# An antibody Fv against a bacterial copper chaperone

We began with an antibody Fv that the model could not seat reliably on its target, a copper insertion chaperone and transporter component from Actinomycetota. Every structure and every effect on binding here was computed, not measured.

The target: MSTLDFTVSGMTCQHCVASVTEEVTELPGVSEVDVDLATGRLHVVGEVTAEQVQAAVAEAGSYTAQPA

The starting design: VH: EVQLVESGGGLVQPGGSLRLSCAASGFTLDRSWMNWVRQAPGKGLEWVGEIRIFSTSGTTHYAESVKGRFTISRDDSKNSLYLQMNSLKTEDTAVYYCARDFIGTKRSYDENLRENPWGQGTTVTVSS VL: DIVMTQTPLSLSVTPGQPASISCKSSQSLLYDDDRNDLNWVLQKPGQSPQRLIYEVYNRDSGVPDRFSGSGSGTDFTLKISRVEAEDVGVYYCMQDLVYNTFGQGTKLEIK

Folding the sequences together gives this model.
């Protein structure tokens, strides 16, 4: 069980947050996702790697997650 | 049929507390973002706050006028949304509505666009 | 916060005549190439609010085609080609791009 934190660039609206949330929650092993539009923070709990989360964020759109 | 039914309104004194409920039917709350919206007597609509899917720490957001006093929660097993209102003020007097956000998840977005009902509302009166 | 400004705040219209309501946002509501998070909500007397139009142009089920929306970016308009008695109520524009914000409302009455 990992707790991972990222700063996501490129999110400007609730659609961005929804897309990132959906892609990250679809990863096998994720149990919690919290995305804060105002700060760009992404908080993930689960049996996942930073690389898996970064790939999911990139799949959601023109967003980039950097480990915090 | 998608329906939302609010309940729990009533008369309360300033500084008091009240808990509102919103029962959903025709869809499941677990993939929906939900809002509370209020309307003071003779006034326009005011957004109160939202709760997102995966309701963990930091997944709720509030208007400044209620931040720190109001808490949104949900119970997916009962398909219900709640608004806990503490430290109530006379300016909180309003009809309170729950509403499904259009956005939800990317997958549910188009479904939310098709049906976006409002409940009938529940009235909260804060008066000495 | 995105501020939504409606004009006029009150309209009095003879049945059968057109009506037009303007809504301006403090920030662009465009979120991809051609979609804007601008909605119109109607509250008829004694009733709950109900969505009328979503994403600027799209009428909800059961909304007559005399209602139409237009605009992009920060400037949006709701038009009623021929006002009927059942159209009375308060019209709100609402953005759902960054949380939710409502305009002040435009009260439509029949004269």
């Amino acid at each position: 069980m990992s707790t991972l934190d990222f700063t996501v660039s490129g999110m400007t609206c609730q659609h961005c947050v929804a897309s990132v949330t959906e892609e990250v929650t679809e990863l096998p092993g994720v149990s919690e996702v919290d995305v804060d539009l105002a700060t760009g923070r992404l908080h993930v709990v689960g049996e996942v790697t930073a690389e898996q989360v970064q790939a999911a964020v990139a799949e959601a759109g023109s967003y980039t997650a950097q480990p915090a | 049929e998608v329906q939302l039914v609010e309940s729990g309104g009533g008369l309360v004194q300033p500084g008091g507390s009240l808990r509102l409920s919103c029962a959903a039917s025709g869809f499941t709350l677990d993939r929906s973002w939900m809002n509370w919206v209020r309307q003071a007597p003779g006034k326009g609509l005011e957004w109160v706050g939202e709760i997102r899917i995966f309701s963990t720490s930091g997944t709720t957001h509030y208007a400044e006028s209620v931040k720190g006093r109001f808490t949104i929660s949900r119970d997916d097993s009962k398909n219900s949304l709640y608004l806990q209102m503490n430290s109530l003020k006379t300016e909180d007097t309003a009809v309170y509505y729950c509403a499904r956000d259009f956005i939800g998840t990317k997958r549910s977005y188009d479904e939310n666009l098709r049906e976006n009902p409002w409940g009938q509302g529940t009235t909260v009166t804060v008066s000495s | 916060d995105i501020v939504m400004t409606q004009t006029p705040l009150s309209l009095s219209v003879t049945p059968g005549q057109p009506a037009s309501i303007s809504c301006k946002s403090s920030q662009s509501l465009l979120y991809d190439d051609d979609r804007n998070d601008l909605n119109w909500v109607l509250q008829k007397p004694g009733q709950s609010p109900q969505r009328l139009i979503y994403e600027v142009y799209n009428r909800d089920s059961g909304v007559p085609d005399r209602f139409s929306g237009s605009g992009s970016g920060t400037d949006f308009t709701l038009k009623i080609s021929r006002v009927e008695a059942e159209d009375v109520g308060v019209y709100y524009c609402m953005q759902d791009l960054v949380y939710n914000t409502f305009g002040q409302g435009t009260k439509l009455e029949i004269k």

Numbering is sequential along each chain, and VH and VL mark the antibody's heavy and light variable domains. A script made each trial's substitutions in the current lead, and they were carried forward only if the variant ranked higher.

## The binding loops of VH and VL

Trial 1 put serine in place of VH Arg107, in CDR-H3, and ranked about level with the start. A long, positive side chain became a short, neutral one, but neither design had a pose from which we could read contacts.

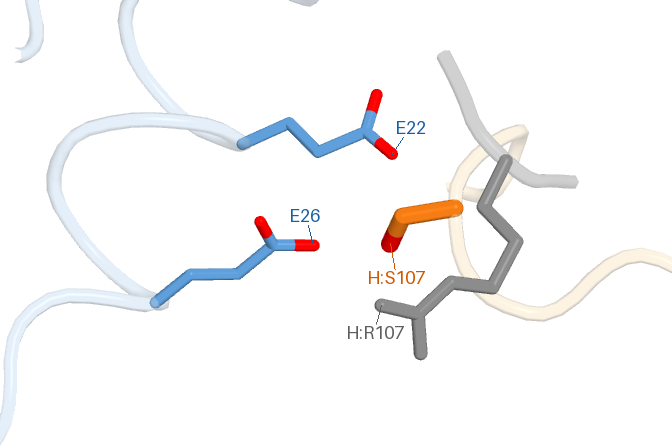
Serine in place of VH Arg107 near target Glu22 and Glu26, with the old side chain gray, the new one orange and target residues blue. In every panel, a dashed line is a polar contact in that particular model; the description keeps to bonds found in a majority of the models.

Trial 2 combined valine in place of VH Thr59, isoleucine in place of VL Asp37 and glycine in place of VL Asp96. The variant was predicted to bind worse. Polar groups disappeared from CDR-H2, CDR-L1 and CDR-L3, though the placement was too uncertain to show which mattered.

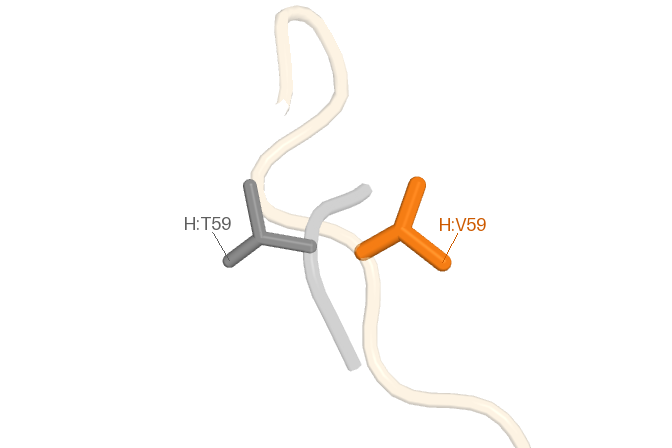
Valine in place of VH Thr59, with the old binder laid onto the new pose.

In trial 3, phenylalanine in place of VH Ser57 was predicted to be harmless but no help. The added aromatic bulk in CDR-H2 left the pose unsettled.

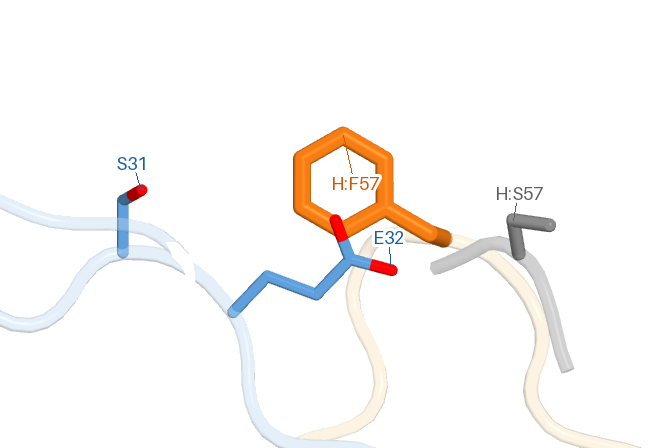
Phenylalanine in place of VH Ser57 near target Ser31 and Glu32, with the old binder laid onto the new pose.

Trial 4, valine in place of VL Tyr31, ranked lower. CDR-L1 gave up a ring and a hydroxyl, but there were no trustworthy contacts to explain the drop.

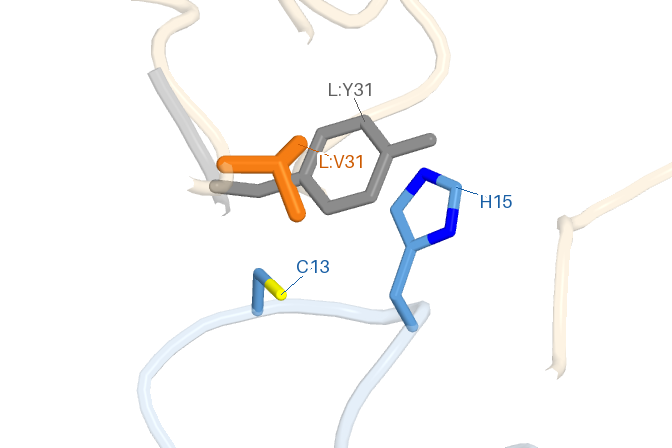
Valine in place of VL Tyr31, with target Cys13 and His15.

With tyrosine in place of VH Gly58, trial 5 was less likely to bind, by the model. Glycine allows backbone turns that other residues resist, and CDR-H2 may have needed that freedom, although without a dependable pose this remained a guess.

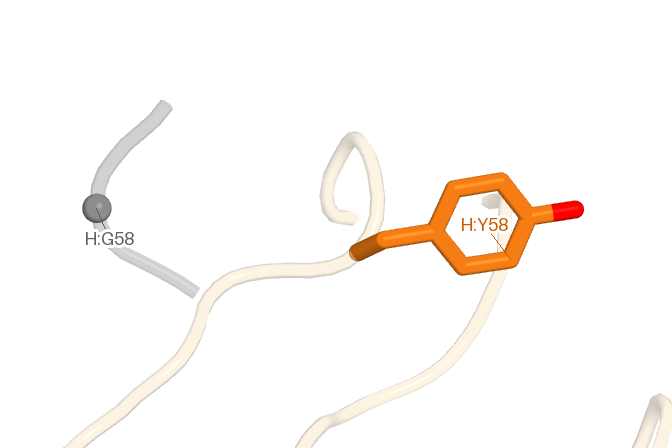
Tyrosine in place of VH Gly58, with the old binder laid onto the new pose.

Trial 6 brought glutamine in place of VH Arg107 and phenylalanine in place of both VL Tyr31 and VL Leu97. The ranking hardly moved. Removing a charge and a hydroxyl while adding a ring to CDR-L3 still left the placement unresolved.

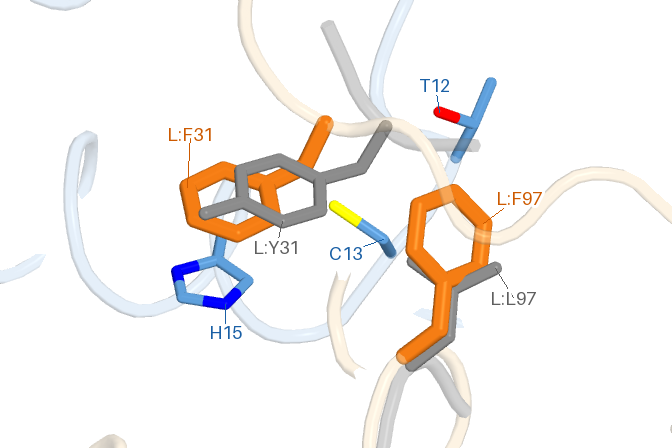
Phenylalanine in place of VL Leu97 and VL Tyr31, with target Thr12, Cys13 and His15.

Trial 7 put isoleucine in place of VH Phe54, proline in place of VL Asp37 and glutamate in place of VL Asp96. Together they were predicted to be harmful. Proline might have strained CDR-L1, but no reliable contacts supported that idea. The starting design remained the current lead.

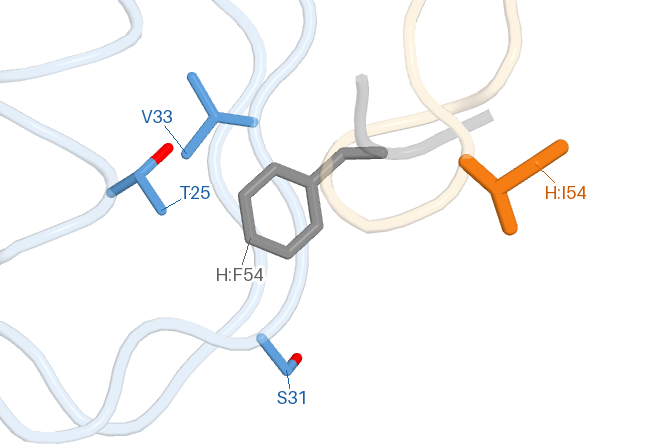
Isoleucine in place of VH Phe54, with target Thr25, Ser31 and Val33.

## The target helix and its neighboring strand

In trial 8, phenylalanine in place of VH Trp33 was predicted to bind better, and this variant became the current lead. The Fv now had a well-defined pose, with the new CDR-H1 ring resting against Ala18 on the target's helix. The smaller ring probably fitted where tryptophan was too bulky, while still offering a broad hydrophobic face.

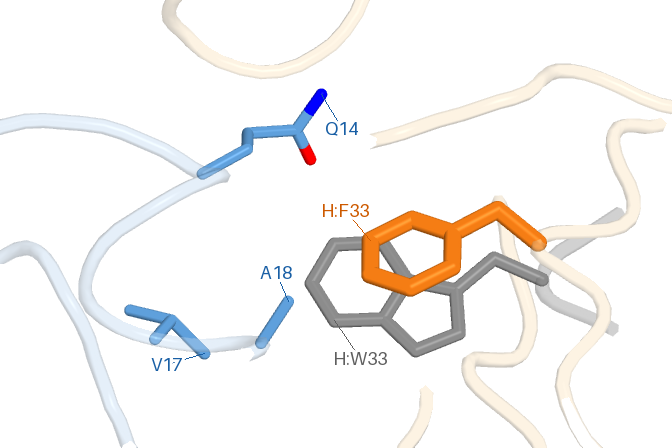
Phenylalanine in place of VH Trp33, with target Gln14, Val17 and Ala18.

Trial 9 combined isoleucine in place of VH Glu50, lysine in place of VH Thr105 and glutamine in place of VL Tyr99. It ranked far lower, and the model could no longer place the Fv with confidence. In the current lead, VH Thr105 lay against target Ala18, Ser19 and Glu22 and hydrogen-bonded to that glutamate. VH Glu50 grazed target Gln14, to which the backbone of VL Tyr99 made a hydrogen bond. Lysine may have been too long for threonine's snug site, despite the nearby negative charge, but any of the substitutions could have contributed.

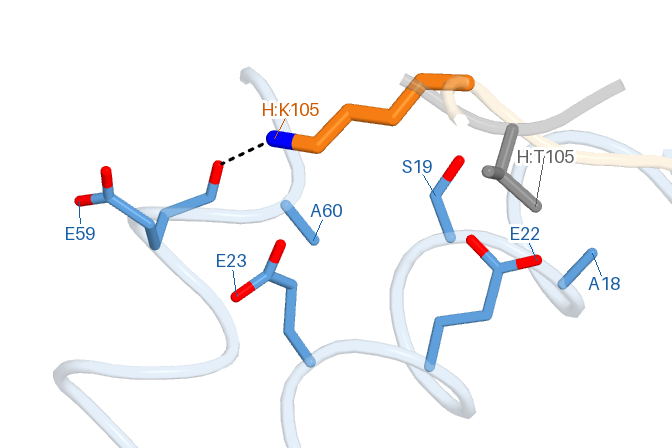
Lysine in place of VH Thr105, with target Ala18, Ser19, Glu22, Glu23, Glu59 and Ala60.

Trial 10 put asparagine in place of VH Arg52, in CDR-H2. It was predicted to bind far better and became the current lead. Arginine had leaned on target Val17 and hydrogen-bonded to the backbone of target Val35, in the strand. Asparagine kept that bond with a much shorter side chain. VH Phe33 shifted from target Ala18 to Gln14 and Val17, and VH Thr59 met target Asp36. Meanwhile, target Glu22 lost its salt bridge with VH Arg31 and its packing with VH Phe54. The likely reading is that removing arginine's bulk let neighboring residues settle in, outweighing those losses.

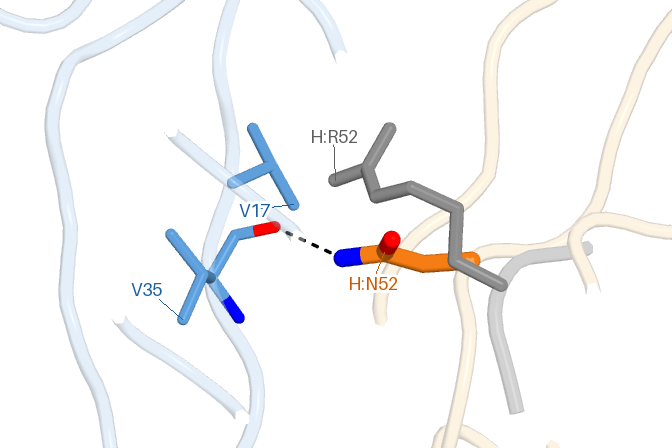
Asparagine in place of VH Arg52 near target Val17 and Val35, with the old binder laid onto the new pose.

Trial 11, proline in place of VH Thr56, ranked about the same and was not kept. Neither residue held a lasting contact with the target, which may be why this CDR-H2 position tolerated the exchange.

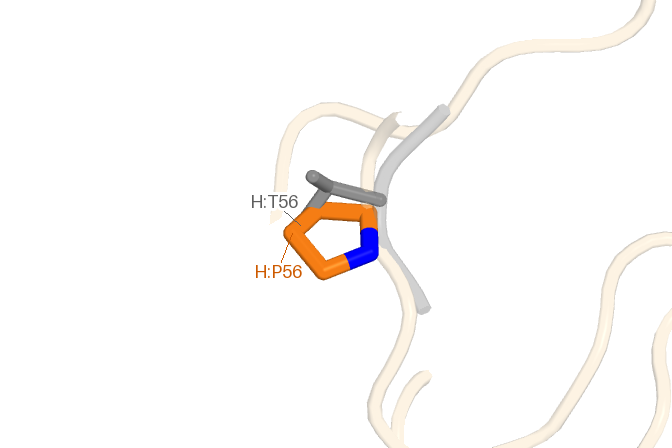
Proline in place of VH Thr56.

## Around target His15

Trial 12 introduced threonine in place of VH Phe33, glutamine in place of VL Tyr31 and alanine in place of VL Asp37. By the model, it was far less likely to bind. VL Gln31 preserved tyrosine's packing against target His15 and added a hydrogen bond, but VL Ala37 lost aspartate's bond and packing with that histidine. VH Thr33 no longer reached target Gln14 and Val17, and VH Phe54 moved onto that patch. The contacts of VH Glu50, Asn52 and Thr59 with target Gln14, Val35 and Asp36, respectively, also went, suggesting that the disturbance had spread across the interface.

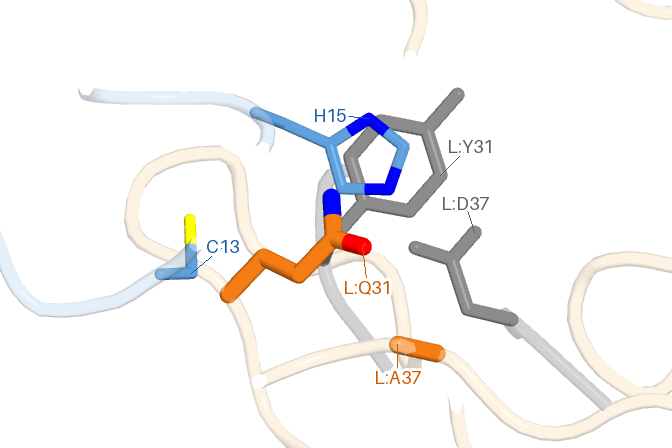
Glutamine in place of VL Tyr31 and alanine in place of VL Asp37, with target Cys13 and His15.

Trial 13 put tyrosine in place of VH Thr105, leucine in place of VL Asp37 and threonine in place of VL Tyr99. Predicted binding was far worse, and no dependable pose remained. VL Tyr99 had covered target Leu37 and hydrogen-bonded to the backbone of target Ala38, a long reach for threonine. Leucine's side chain could not replace aspartate's bond to target His15, and tyrosine may have crowded the helix. We could not separate these possible costs.

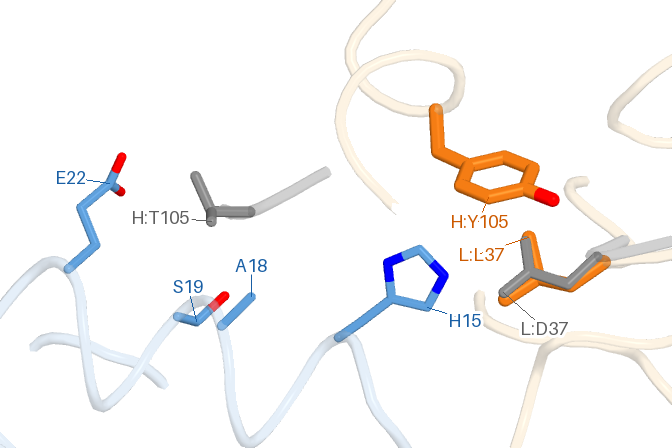
Tyrosine in place of VH Thr105 and leucine in place of VL Asp37, laid onto the earlier pose, with target His15, Ala18, Ser19 and Glu22.

## CDR-H2 and the strand edge

Trial 14 combined tyrosine in place of VH Phe54, asparagine in place of VH Ser108 and serine in place of VL Asp37. The set was predicted to be harmless, with no gain, so the current lead stood. Where phenylalanine had only brushed target Thr21 and Val33, tyrosine packed against both and reached Thr25. VH position 108 stayed at the fringe of target Glu22, and VL Ser37 kept the hydrogen bond to target His15 without the packing. Other losses may have offset tyrosine's contribution: the salt bridge from VH Arg107 to target Glu26, the contact of VL Val98 with target Cys13, and the bond from VL Tyr99 to target Ala38.

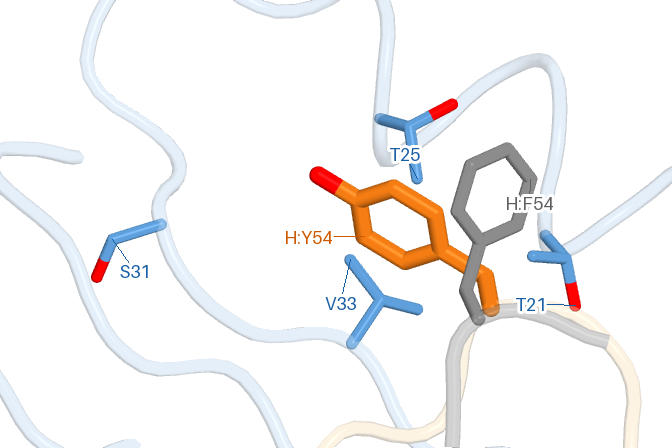
Tyrosine in place of VH Phe54, with target Thr21, Thr25, Ser31 and Val33.

Trial 15 put glycine in place of VH Phe54 and proline in place of both VH Thr56 and VH Gly104. It ranked higher and became the current lead. VH Gly54 only skimmed target Val33 and Asp34, but VH Pro56 now rested on target Glu32. In CDR-H3, VH Pro104 retained glycine's backbone hydrogen bond to target His15 and added packing against it. VH Phe33 and Ile103 both gained contact with target Ala18, while VH Thr59 moved its hydrogen bond from target Asp34 to the backbone of Val35. Dropping a loosely used ring and stiffening the loops may have allowed a closer fit. VH Pro56 alone had been neutral, so the gain presumably depended on the other substitutions or on the combination.

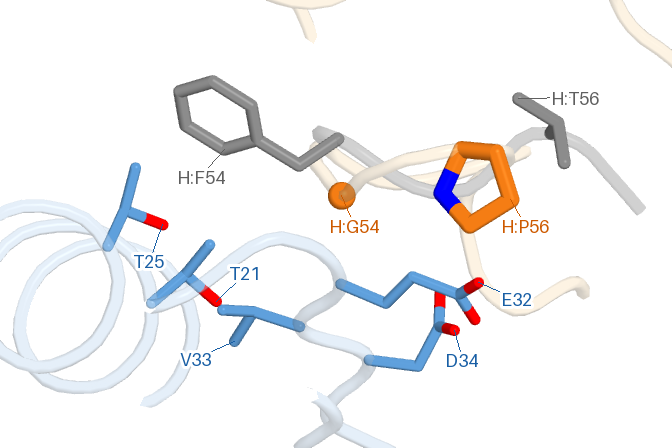
Glycine in place of VH Phe54 and proline in place of VH Thr56, with target Thr21, Thr25, Glu32, Val33 and Asp34.

## Where VH and VL meet target Cys13 and Gln14

Trial 16 brought leucine in place of VH Glu50, glutamate in place of VL Asp37 and isoleucine in place of VL Leu97. Together they were predicted to be very harmful. VL Ile97 kept leucine's packing on target Cys13 and its backbone bond with Gln14. However, VH Leu50 lost the hydrogen bond to target Gln14, and VL Glu37 lost the one to His15 despite keeping the charge. Packing on target Ala18 and Cys13 also thinned. Well-placed polar groups seemed to matter more than the gains elsewhere, which included a salt bridge from VH Lys106 to target Glu59.

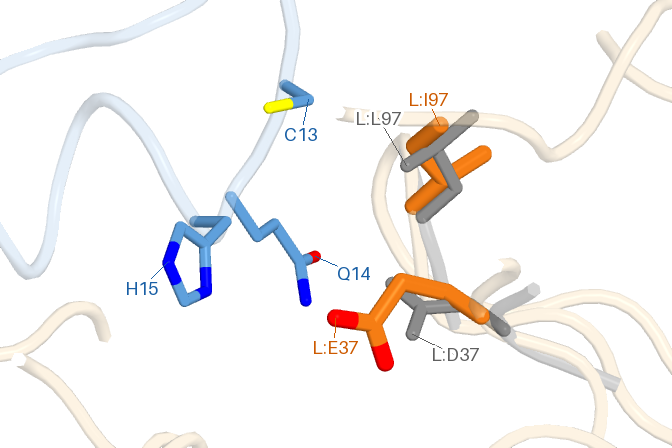
Isoleucine in place of VL Leu97 and glutamate in place of VL Asp37, with target Cys13, Gln14 and His15.

With isoleucine in place of VH Thr59, leucine in place of VH Ile103 and tyrosine in place of VL Leu97, trial 17 was predicted to bind worse. VH Ile59 lay against target Asp34 and Asp36 but lacked a hydroxyl to bond with the Val35 backbone. VH Leu103 held target Gln14 and His15 but lost Ala18. VL Tyr97 preserved leucine's contacts. Elsewhere, VH Phe33 also left target Ala18, and VH Glu50 lost its bond to target Gln14. Rearranged CDR-L3 contacts apparently did not compensate.

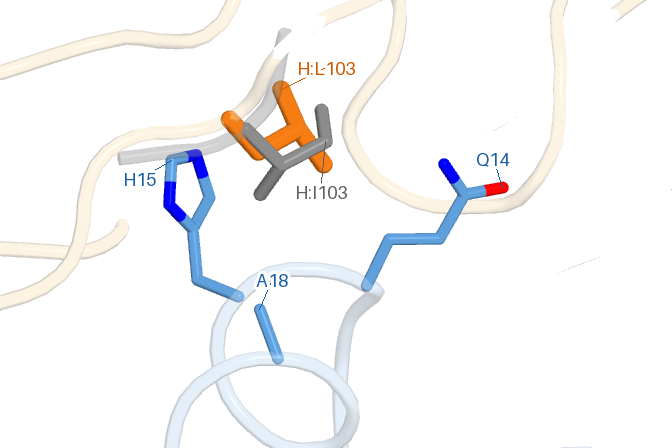
Leucine in place of VH Ile103, with target Gln14, His15 and Ala18.

Trial 18 put valine in place of VH Phe33, proline in place of VH Asn52 and alanine in place of VL Leu97. It ranked far lower. Valine scarcely reached target Gln14, where the ring had spanned Gln14, Val17 and Ala18. Proline lost the bond to the backbone of target Val35, as did VH Thr59. Alanine kept the backbone bond with target Gln14 but fell short of Cys13. The variant probably suffered from loosening its hold on helix, strand and loop at once.

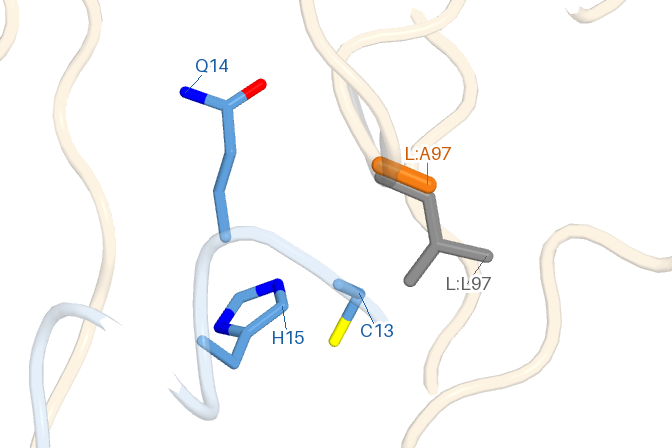
Alanine in place of VL Leu97, with target Cys13, Gln14 and His15.

## The whole interface

The best design came from trial 15. It carried the substituted residues Phe33, Asn52, Gly54, Pro56 and Pro104 in VH, with VL unchanged. Its interface was modelled with confidence, and it ranked far above the start.

Its sequence: VH: EVQLVESGGGLVQPGGSLRLSCAASGFTLDRSFMNWVRQAPGKGLEWVGEINIGSPSGTTHYAESVKGRFTISRDDSKNSLYLQMNSLKTEDTAVYYCARDFIPTKRSYDENLRENPWGQGTTVTVSS VL: DIVMTQTPLSLSVTPGQPASISCKSSQSLLYDDDRNDLNWVLQKPGQSPQRLIYEVYNRDSGVPDRFSGSGSGTDFTLKISRVEAEDVGVYYCMQDLVYNTFGQGTKLEIK

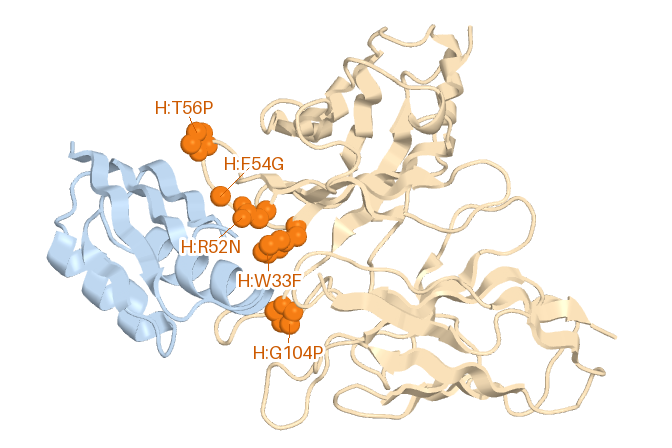
The whole complex, with the target pale blue, the binder pale orange and side chains that differ from the start as orange spheres.

So what did the predictions favor? On the target helix, they favored close hydrophobic packing from a phenylalanine at VH 33, supported by VH Ile53, Ile103 and Pro104. Further along, the small hydroxyl-bearing VH Thr105 bonded to target Glu22. VH Arg107 paired with target Glu23, although that position was varied only before the pose settled.

Along the strand, they favored short polar side chains, VH Asn52 and Thr59, bonding to the backbone of target Val35, with VH Ser55 pairing backbone to backbone with target Val33.

At the start of the helix, they favored hydrogen-bond partners of suitable reach: VH Glu50 for target Gln14, and VL Asp37, or possibly serine, for target His15. Aromatic VL Tyr31 and Tyr99 covered target His15 and Leu37, while hydrophobic VL Leu97 and Val98 covered target Cys13.

The predictions argued most directly against tryptophan at VH 33 and arginine at VH 52. Less certainly, because those substitutions came in groups, they argued against removing the ring at VH 33, enlarging VH 105, or trading the hydrogen-bonding side chains for nonpolar ones.